Substitutions in a minibinder against a recombinase domain-containing protein

The target is a recombinase domain-containing protein from Hyphomicrobiales.

Target sequence, possibly a single domain: MAWASIDGMSAGNKASRDLDRALLAVFLEAAGALIDQLVGAGITDPADIARRLNRRGFPCFGRPRWNAVAVSTVLRRRERLREAA

Starting binder sequence: SNLSLDERLEREAVAFLKRMLRILLGHYMRITQDPARAREVKREAMAVLNMPNPTPRQLNRALSAVVREHRKALEILAAQ

Co-folded model of the target and the binder:
């Protein structure tokens, strides 16, 4: 998706880096909440989670589709953000 | 009366896409050097945001359009 390319283009500008961080934070929070709902419903396999997110059209930041690695990455990055608080 | 899991996932996708679109549009409006074009871009994005029940597909198309214009605006700034 084209909006992931903007993240790569903005690496050398403070205002663009601040935008990238804000967008990533929103994505991690939204995606994490959805994954939590799936886990709460008993869907715990990362590959199955990815298939369900793809089926509903929820976009994956910087990737054309969700996969098990992307699910695990979101959970890991969200965990790091919580620990840094 | 409770929403199904599928309905909750779609509502969260819509909420996420709306938030992304608003953040990106706001930044684009702040950095643009072509205000006439920017007003057109904003008008089209707001038309989708103001729909009663925009779908993820509609919001994705609107977001992609703002991404393209935002990239052009960034390229203009980088050339200065």
């Amino acid at each position: 998706m084209a909006w992931a390319s903007i993240d790569g283009m903005s690496a050398g500008n403070k205002a663009s880096r601040d935008l990238d961080r804000a967008l990533l934070a929103v994505f991690l929070e939204a995606a994490g909440a959805l994954i939590d709902q799936l886990v709460g419903a008993g869907i715990t396999d990362p590959a199955d989670i990815a298939r369900r997110l793809n089926r509903r059209g929820f976009p994956c930041f910087g990737r054309p589709r969700w996969n098990a690695v992307a699910v695990s990455t979101v959970l890991r990055r969200r965990e790091r953000l919580r620990e840094a608080a | 009366s409770n929403l199904s899991l599928d309905e909750r996932l779609e509502r969260e996708a819509v909420a996420f896409l709306k938030r992304m679109l608003r953040i990106l549009l706001g930044h684009y409006m702040r950095i643009t050097q072509d205000p006439a074009r920017a007003r057109e871009v904003k008008r089209e994005a707001m038309a989708v945001l103001n729909m009663p029940n925009p779908t993820p597909r509609q919001l994705n198309r609107a977001l992609s359009a703002v991404v393209r214009e935002h990239r052009k605006a960034l390229e203009i700034l980088a050339a200065q």

All structures and binding effects described here are computed predictions rather than measurements.

1. Do the binder substitutions Leu5→Val and Ala13→Met compromise binding? No, predicted binding is about the same. Both sit in helix 1, where Leu5 rests against target Leu38 and Ala13 against target Phe58. The variant cannot be placed reliably on the target, so its contacts offer no explanation. The starting design remains the current lead.

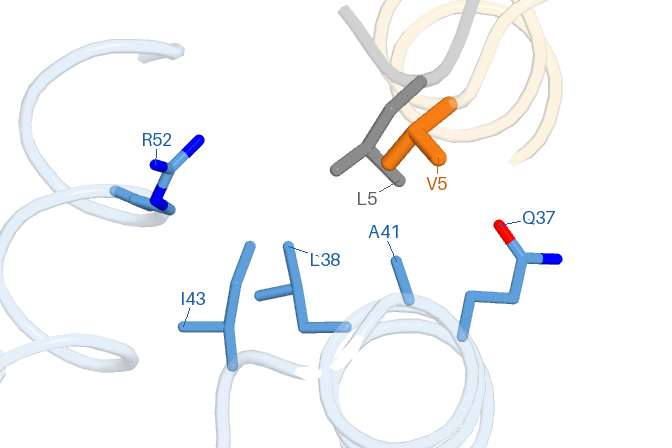
Leu5→Val beside target Gln37, Leu38 and Ala41, with the old side chain gray, the new one orange and target residues blue. Only one of the repeated predictions is pictured each time, with dashes for its possible hydrogen bonds; a bond that most other predictions lack is treated as absent in the text.

2. With Leu24→Met and Leu74→Tyr, is binding tightened or loosened? Seemingly neither, in the prediction. In helix 1, Leu24 only grazes target Leu19, while Met24 packs against Leu19 and Leu23. In helix 3, Leu74 grazes target Ser16, while Tyr74 lies against Ser16 and Asn13 and hydrogen-bonds to the latter. These added contacts bring no clear advantage, and neither substitution is kept.

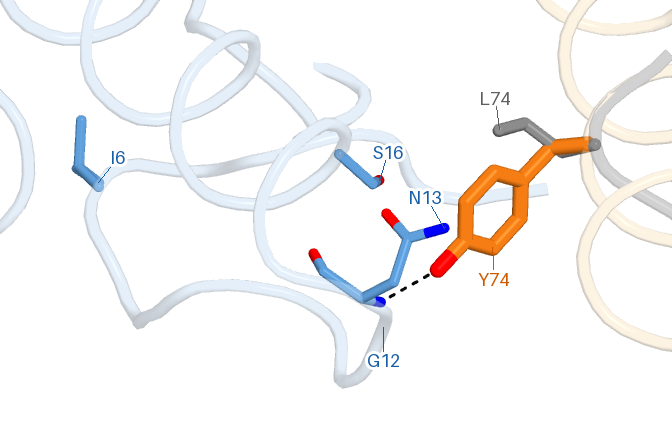
Leu74→Tyr with target Ile6, Gly12, Asn13 and Ser16.

3. Is Arg19→Tyr favourable or unfavourable for binding? Unfavourable, by prediction. Arg19, in helix 1, leans on target Val26, and the tyrosine variant has no dependable binding position. A rigid ring may fit here less well than a flexible, charged chain, but there are no new contacts to check that against. Arg19 stays.

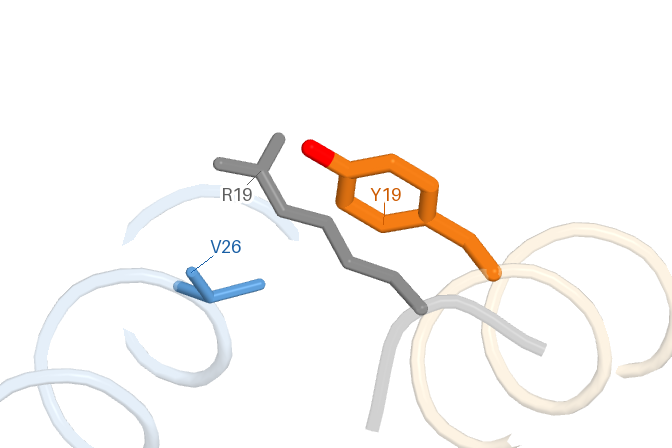
Arg19→Tyr with target Val26.

4. Are Asp6→Phe and Arg19→Pro harmful or helpful to the complex? Harmful, as modelled. Phenylalanine cannot form the salt bridge that Asp6 makes with target Arg56. Proline replaces the side chain lying on target Val26 and also tends to disrupt helices. Either could be responsible, and the variant's placement is too uncertain to say more. Both are dropped.

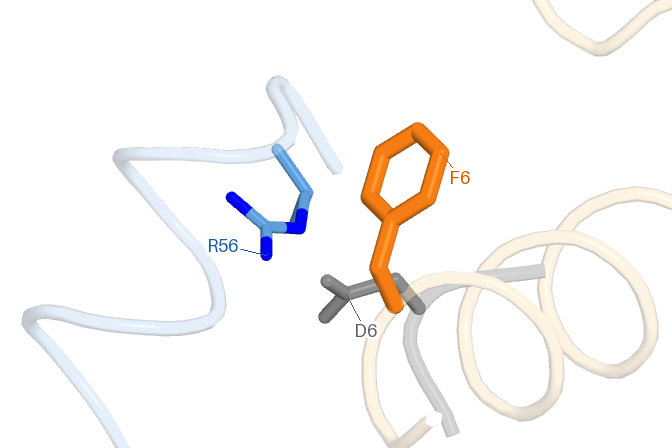
Asp6→Phe with target Arg56.

5. Does the variant with Phe16→Ala and Leu74→Ala bind less well than the current lead? No, it is predicted to bind far better. Phe16, in helix 1, presses against target Val26, Phe27, Ala30, Phe58 and Pro59, whereas Ala16 only skims part of that patch. Position 74 touches the target lightly before and after. The binder shifts, bringing its Leu9 onto target Gln37, its Leu17 onto Phe58 and its Met20 onto Phe27, while giving up some contacts, including that of Leu5 with target Leu38. The bulky ring may have kept the helix from seating well, although neither substitution is tested alone. Both enter the current lead.

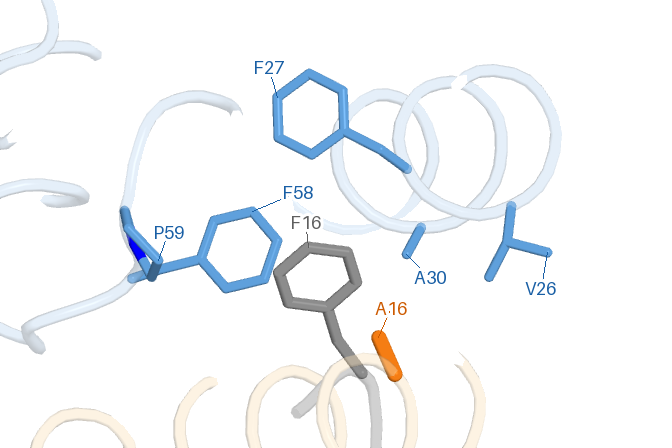
Phe16→Ala with target Val26, Phe27, Ala30, Phe58 and Pro59.

6. How would binding shift if the binder took on Glu12→Ile? It is predicted to strengthen. Glu12, in helix 1, lies against target Leu34, while Ile12 covers Ala30, Ala33 and Leu34. A nonpolar side chain probably suits this hydrophobic patch better than a carboxylate, which is costly to shield from water. Binder Arg8 also gains a hydrogen bond to target Gln37, though a few contacts elsewhere disappear. Ile12 is carried forward.

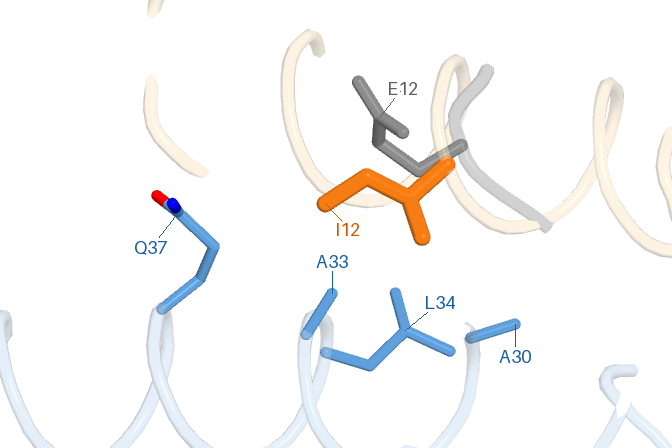
Glu12→Ile with target Ala30, Ala33, Leu34 and Gln37.

7. Do Leu24→Ile and Arg71→Met compromise binding? No, modelled binding is intact. Position 24 rests on target Leu19 with either isomer. In helix 3, Arg71 lies against target Ser5, whereas Met71 only brushes Ala2, and binder Val67 loses target Ile6. These contacts near the start of the target chain appear to count for little. The current lead is unchanged.

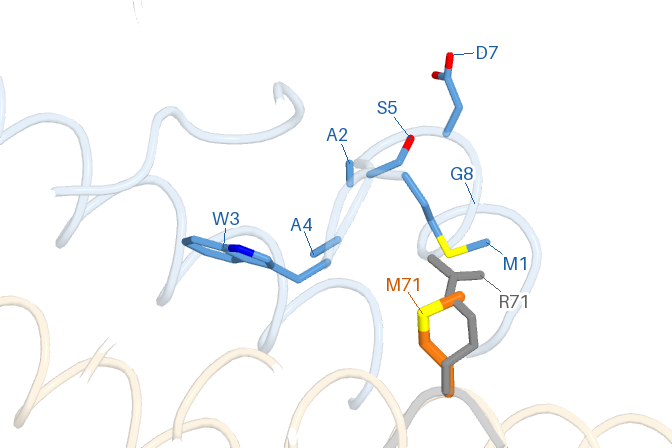
Arg71→Met with target Met1, Ala2, Trp3 and Ser5.

8. With Gly26→Ser and Val67→Ile, is binding tightened or loosened? Neither, by the look of the prediction. Position 26, in helix 1, makes no lasting contact as glycine or serine. Val67 touches target Ile6 and Ile67 does not, which again suggests that this contact is dispensable. Neither substitution is retained.

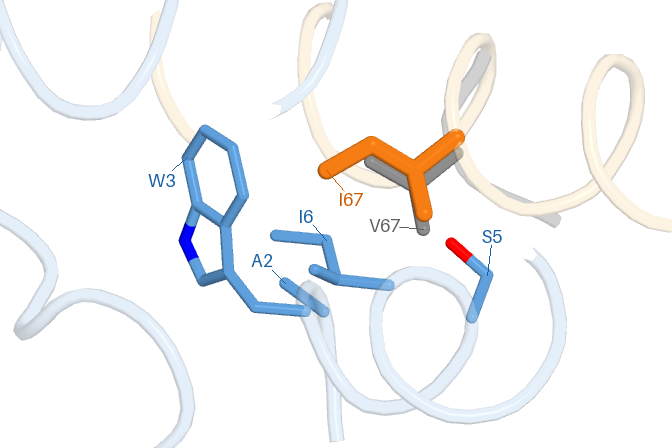
Val67→Ile with target Ala2, Trp3, Ser5 and Ile6.

9. Are Leu5→Val and Leu9→Arg favourable or unfavourable for binding? The computed effect is unfavourable. The shorter Val5 loses the contacts Leu5 makes with target Gln37 and Ala41. Leu9, a turn along helix 1, nestles among target Leu34, Gln37, Leu38 and Arg56. Arg9 keeps only the two leucines and brings its positive charge near target Arg52. Repulsion and lost packing plausibly both contribute, and the binder keeps Leu5 and Leu9.

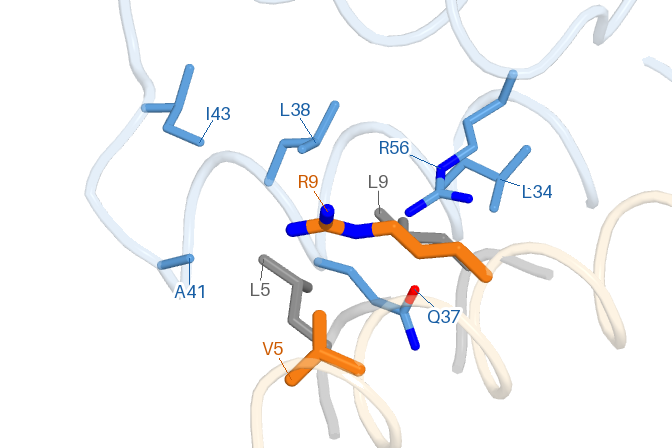
Leu9→Arg and Leu5→Val with target Leu34, Gln37, Leu38, Ala41 and Arg56.

10. Are Arg8→Val and Glu75→Gly harmful or helpful to the complex? Neither; they are predicted to be roughly neutral. Val8 still touches target Gln37 but cannot hydrogen-bond to it as Arg8 does, so that bond seems to add little. Position 75, in helix 3, has no persistent target contact either way. The current lead stands.

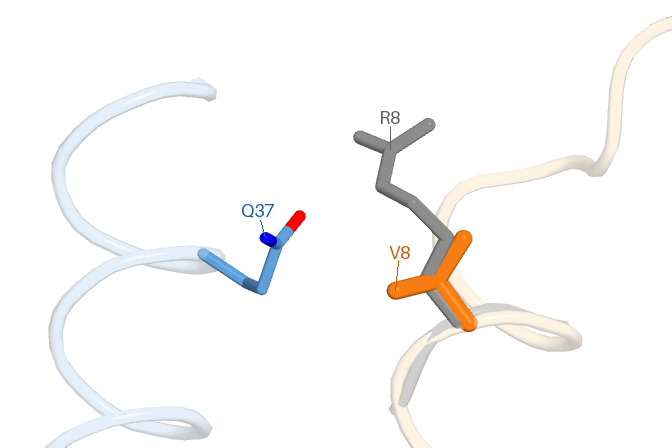
Arg8→Val with target Gln37.

11. Does the Leu77→Lys variant bind less well than the current lead? No, it is expected to bind about as well. Neither side chain at this helix 3 position engages the target steadily, which probably explains why a charge is tolerated. Binder Ala16 loses a contact with target Phe58 at no evident cost. Lys77 is not adopted.

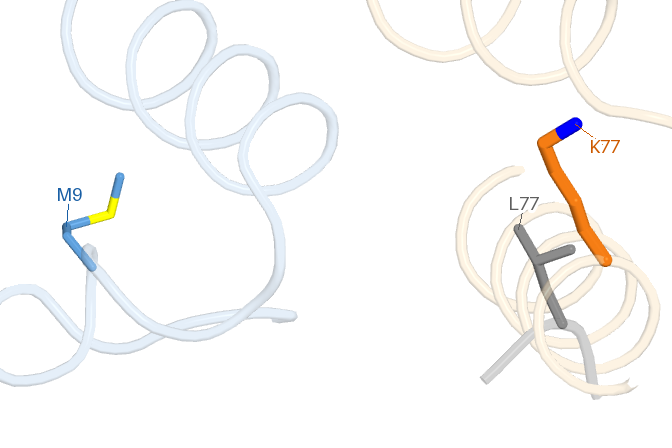
Leu77→Lys with target Met9.

12. How would binding shift if the binder took on Ile12→Met? By prediction, it would hardly shift. Ile12 covers target Ala30, Ala33 and Leu34, while Met12 covers Ala33, Leu34 and Gln37, with some contacts gained and lost elsewhere. Taken with trial 6, this suggests that nonpolar character matters more here than exact shape. Ile12 stays.

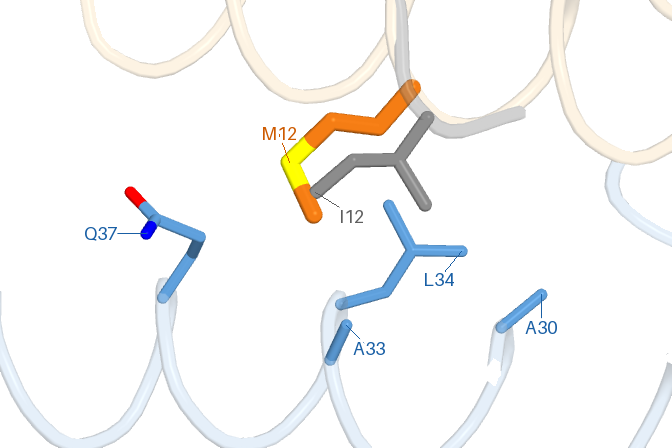
Ile12→Met with target Ala30, Ala33, Leu34 and Gln37.

13. Do Arg57→Gln and Arg71→Ser compromise binding? No, computed binding holds steady. Binder Arg57, in helix 3, hydrogen-bonds to the backbone of target Arg55 and lies against target Gly57. Gln57 bonds to the backbone of target Arg56 instead, which may compensate. Ser71 gives up target Ser5 and only grazes Met1. Neither substitution is carried forward.

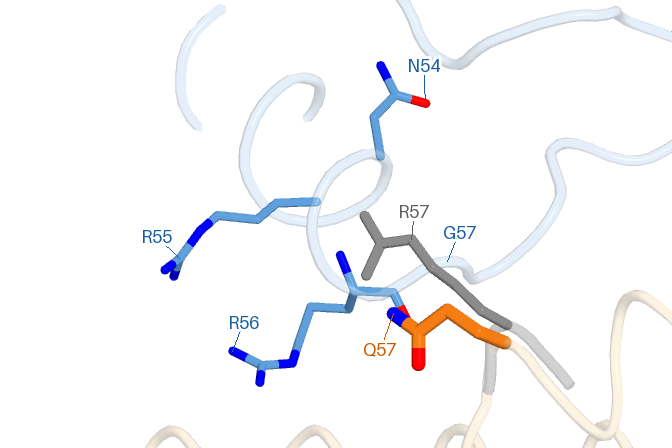
Arg57→Gln with target Asn54, Arg55, Arg56 and Gly57.

14. With Glu10→Asp and Ser64→Gln, is binding tightened or loosened? Tightened, according to the prediction. Neither original residue holds a steady contact. Asp10, in helix 1, forms a salt bridge with target Arg56, while Gln64, in helix 3, just reaches target Trp3. Binder Arg57 also gains a hydrogen bond to the backbone of target Asn54. The shorter acid may present its charge better, but the two substitutions are not separated. Both join the current lead.

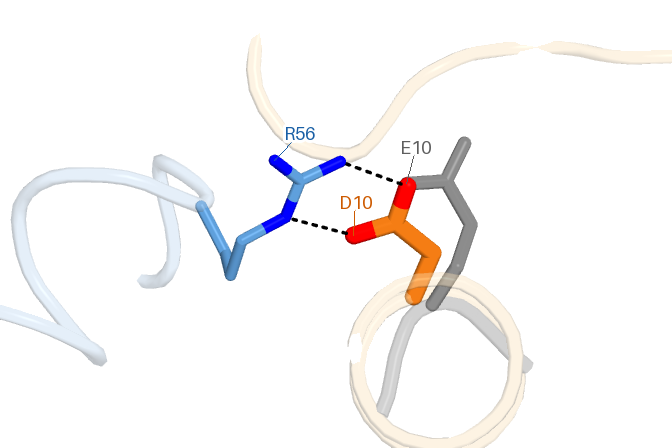
Glu10→Asp with target Arg56.

15. Are Val67→His and Arg71→Thr favourable or unfavourable for binding? Neither; the modelled effect looks neutral. Val67 has no stable contact in the current lead, whereas His67 lies against target Trp3. Thr71 loses a glancing touch on target Met1, and binder Asp6 gains a salt bridge with target Arg52. The new contacts yield no clear benefit, so the pair is set aside.

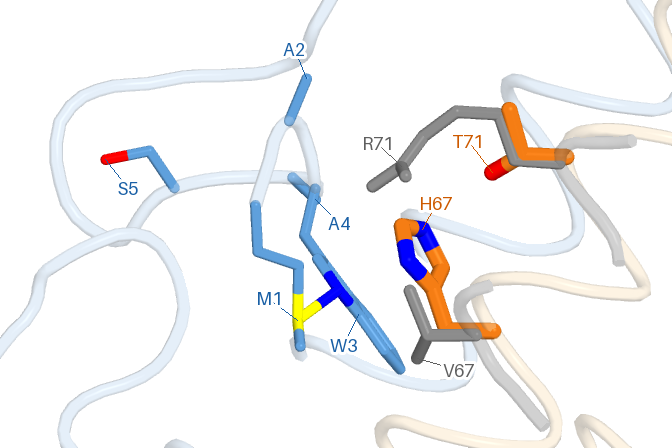
Val67→His and Arg71→Thr with target Met1, Ala2, Trp3 and Ser5.

16. Are Arg8→Gln and Leu17→Trp harmful or helpful to the complex? Very harmful, in the prediction. Gln8 loses the hydrogen bond to target Gln37 and scarcely reaches it. Trp17, in helix 1, sits on target Phe58 and Pro59 as Leu17 does, but binder Arg57 loses its hold on target Asn54, Arg55 and Gly57. A new salt bridge from Asp6 to target Arg52 does not make up the difference. Since trial 10 tolerates losing Arg8, the likelier cause is the large ring crowding this loop, though that is not isolated. Both are dropped.

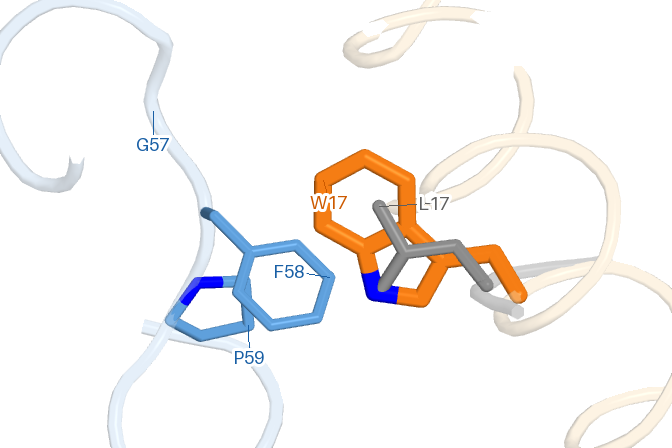
Leu17→Trp with target Gly57, Phe58 and Pro59.

17. Does the variant with Asp6→Asn and Leu17→Phe bind less well than the current lead? Yes, less well, as computed. Asn6 replaces the salt bridge to target Arg56 with a hydrogen bond. Phe17 stays on target Phe58 and Pro59, yet binder Arg57 again loses its bonds to the backbone of target Asn54 and Arg55. That loss accompanies both aromatic residues tried at position 17, hinting at a size limit, although the missing charge may also matter. Asp6 and Leu17 remain.

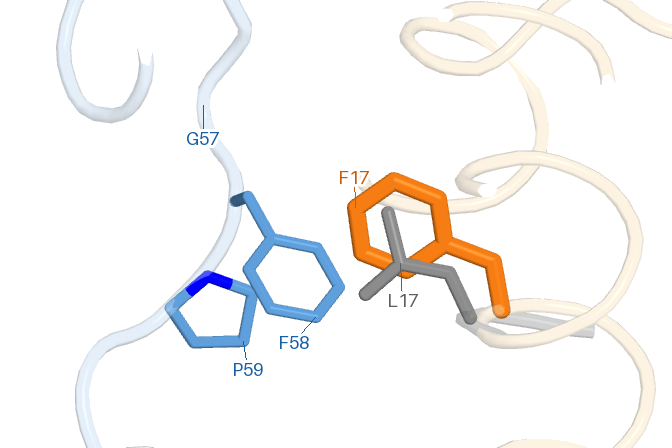
Leu17→Phe with target Gly57, Phe58 and Pro59.

18. How would binding shift if the binder took on Arg8→Ser and Val67→Leu? It is expected to stay much the same. Ser8 lacks the hydrogen bond to target Gln37 and hardly meets it, and binder Leu9 also parts from Gln37. Leu67 gains packing against target Trp3. These changes may each be minor, or they may cancel. Neither substitution is kept.

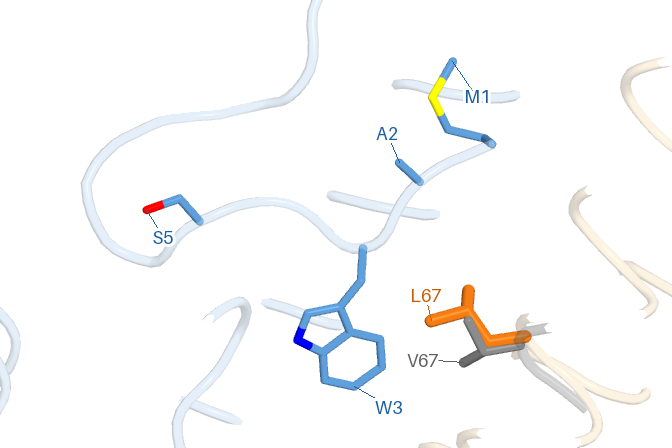
Val67→Leu with target Met1, Ala2, Trp3 and Ser5.

The best design overall is the one from trial 14, carrying Glu10→Asp, Glu12→Ile, Phe16→Ala, Ser64→Gln and Leu74→Ala. It is predicted to bind far better than the starting design, and its interface is modelled with confidence.

Final binder sequence: SNLSLDERLDRIAVAALKRMLRILLGHYMRITQDPARAREVKREAMAVLNMPNPTPRQLNRALQAVVREHRKAAEILAAQ

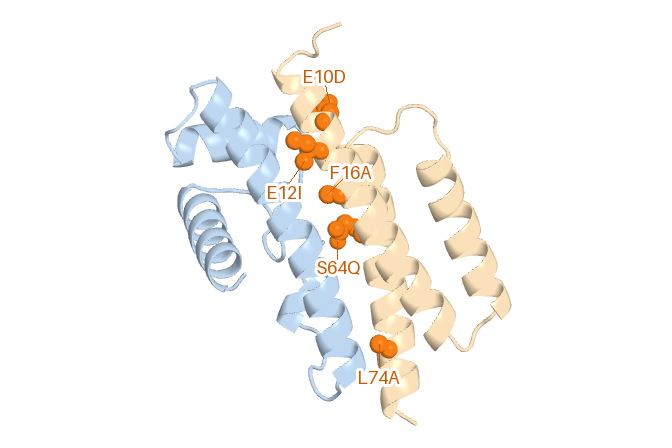
The whole final complex, with the target pale blue, the binder pale orange and side chains that differ from the start as orange spheres.

The predictions favour a binder whose helix 1 lays a nonpolar face along the target. Binder Leu5, Leu9 and Ile12 cover the target helix from Ala30 to Ala41, with methionine serving about equally at position 12. Binder Ala13 and Leu17 meet the target loop at Phe58, and Met20, Ile23 and His27 extend the face across target Trp3, Leu19, Leu23 and Val26. Modest size appears preferable in the middle: the best variants have alanine at position 16 and leucine at 17, though both lessons come from paired substitutions.

Around this face, the predictions favour aspartates at binder positions 6 and 10, paired with target Arg56, and arginine at 19, which in the final model lies on target Val26 and forms a salt bridge with Glu29. Binder position 57 appears to need a side chain that can hydrogen-bond to the target backbone, such as arginine or glutamine.

They argue against aromatic rings at binder positions 16 and 17, tyrosine at 19 and glutamate at 12. Variants with arginine at 9, proline at 19 or no acid at 6 also fare worse, each alongside another substitution. Extra contacts from binder positions 24, 67 and 74 bring no predicted gain, which suggests that seating helix 1 well matters more than enlarging the edge of the interface.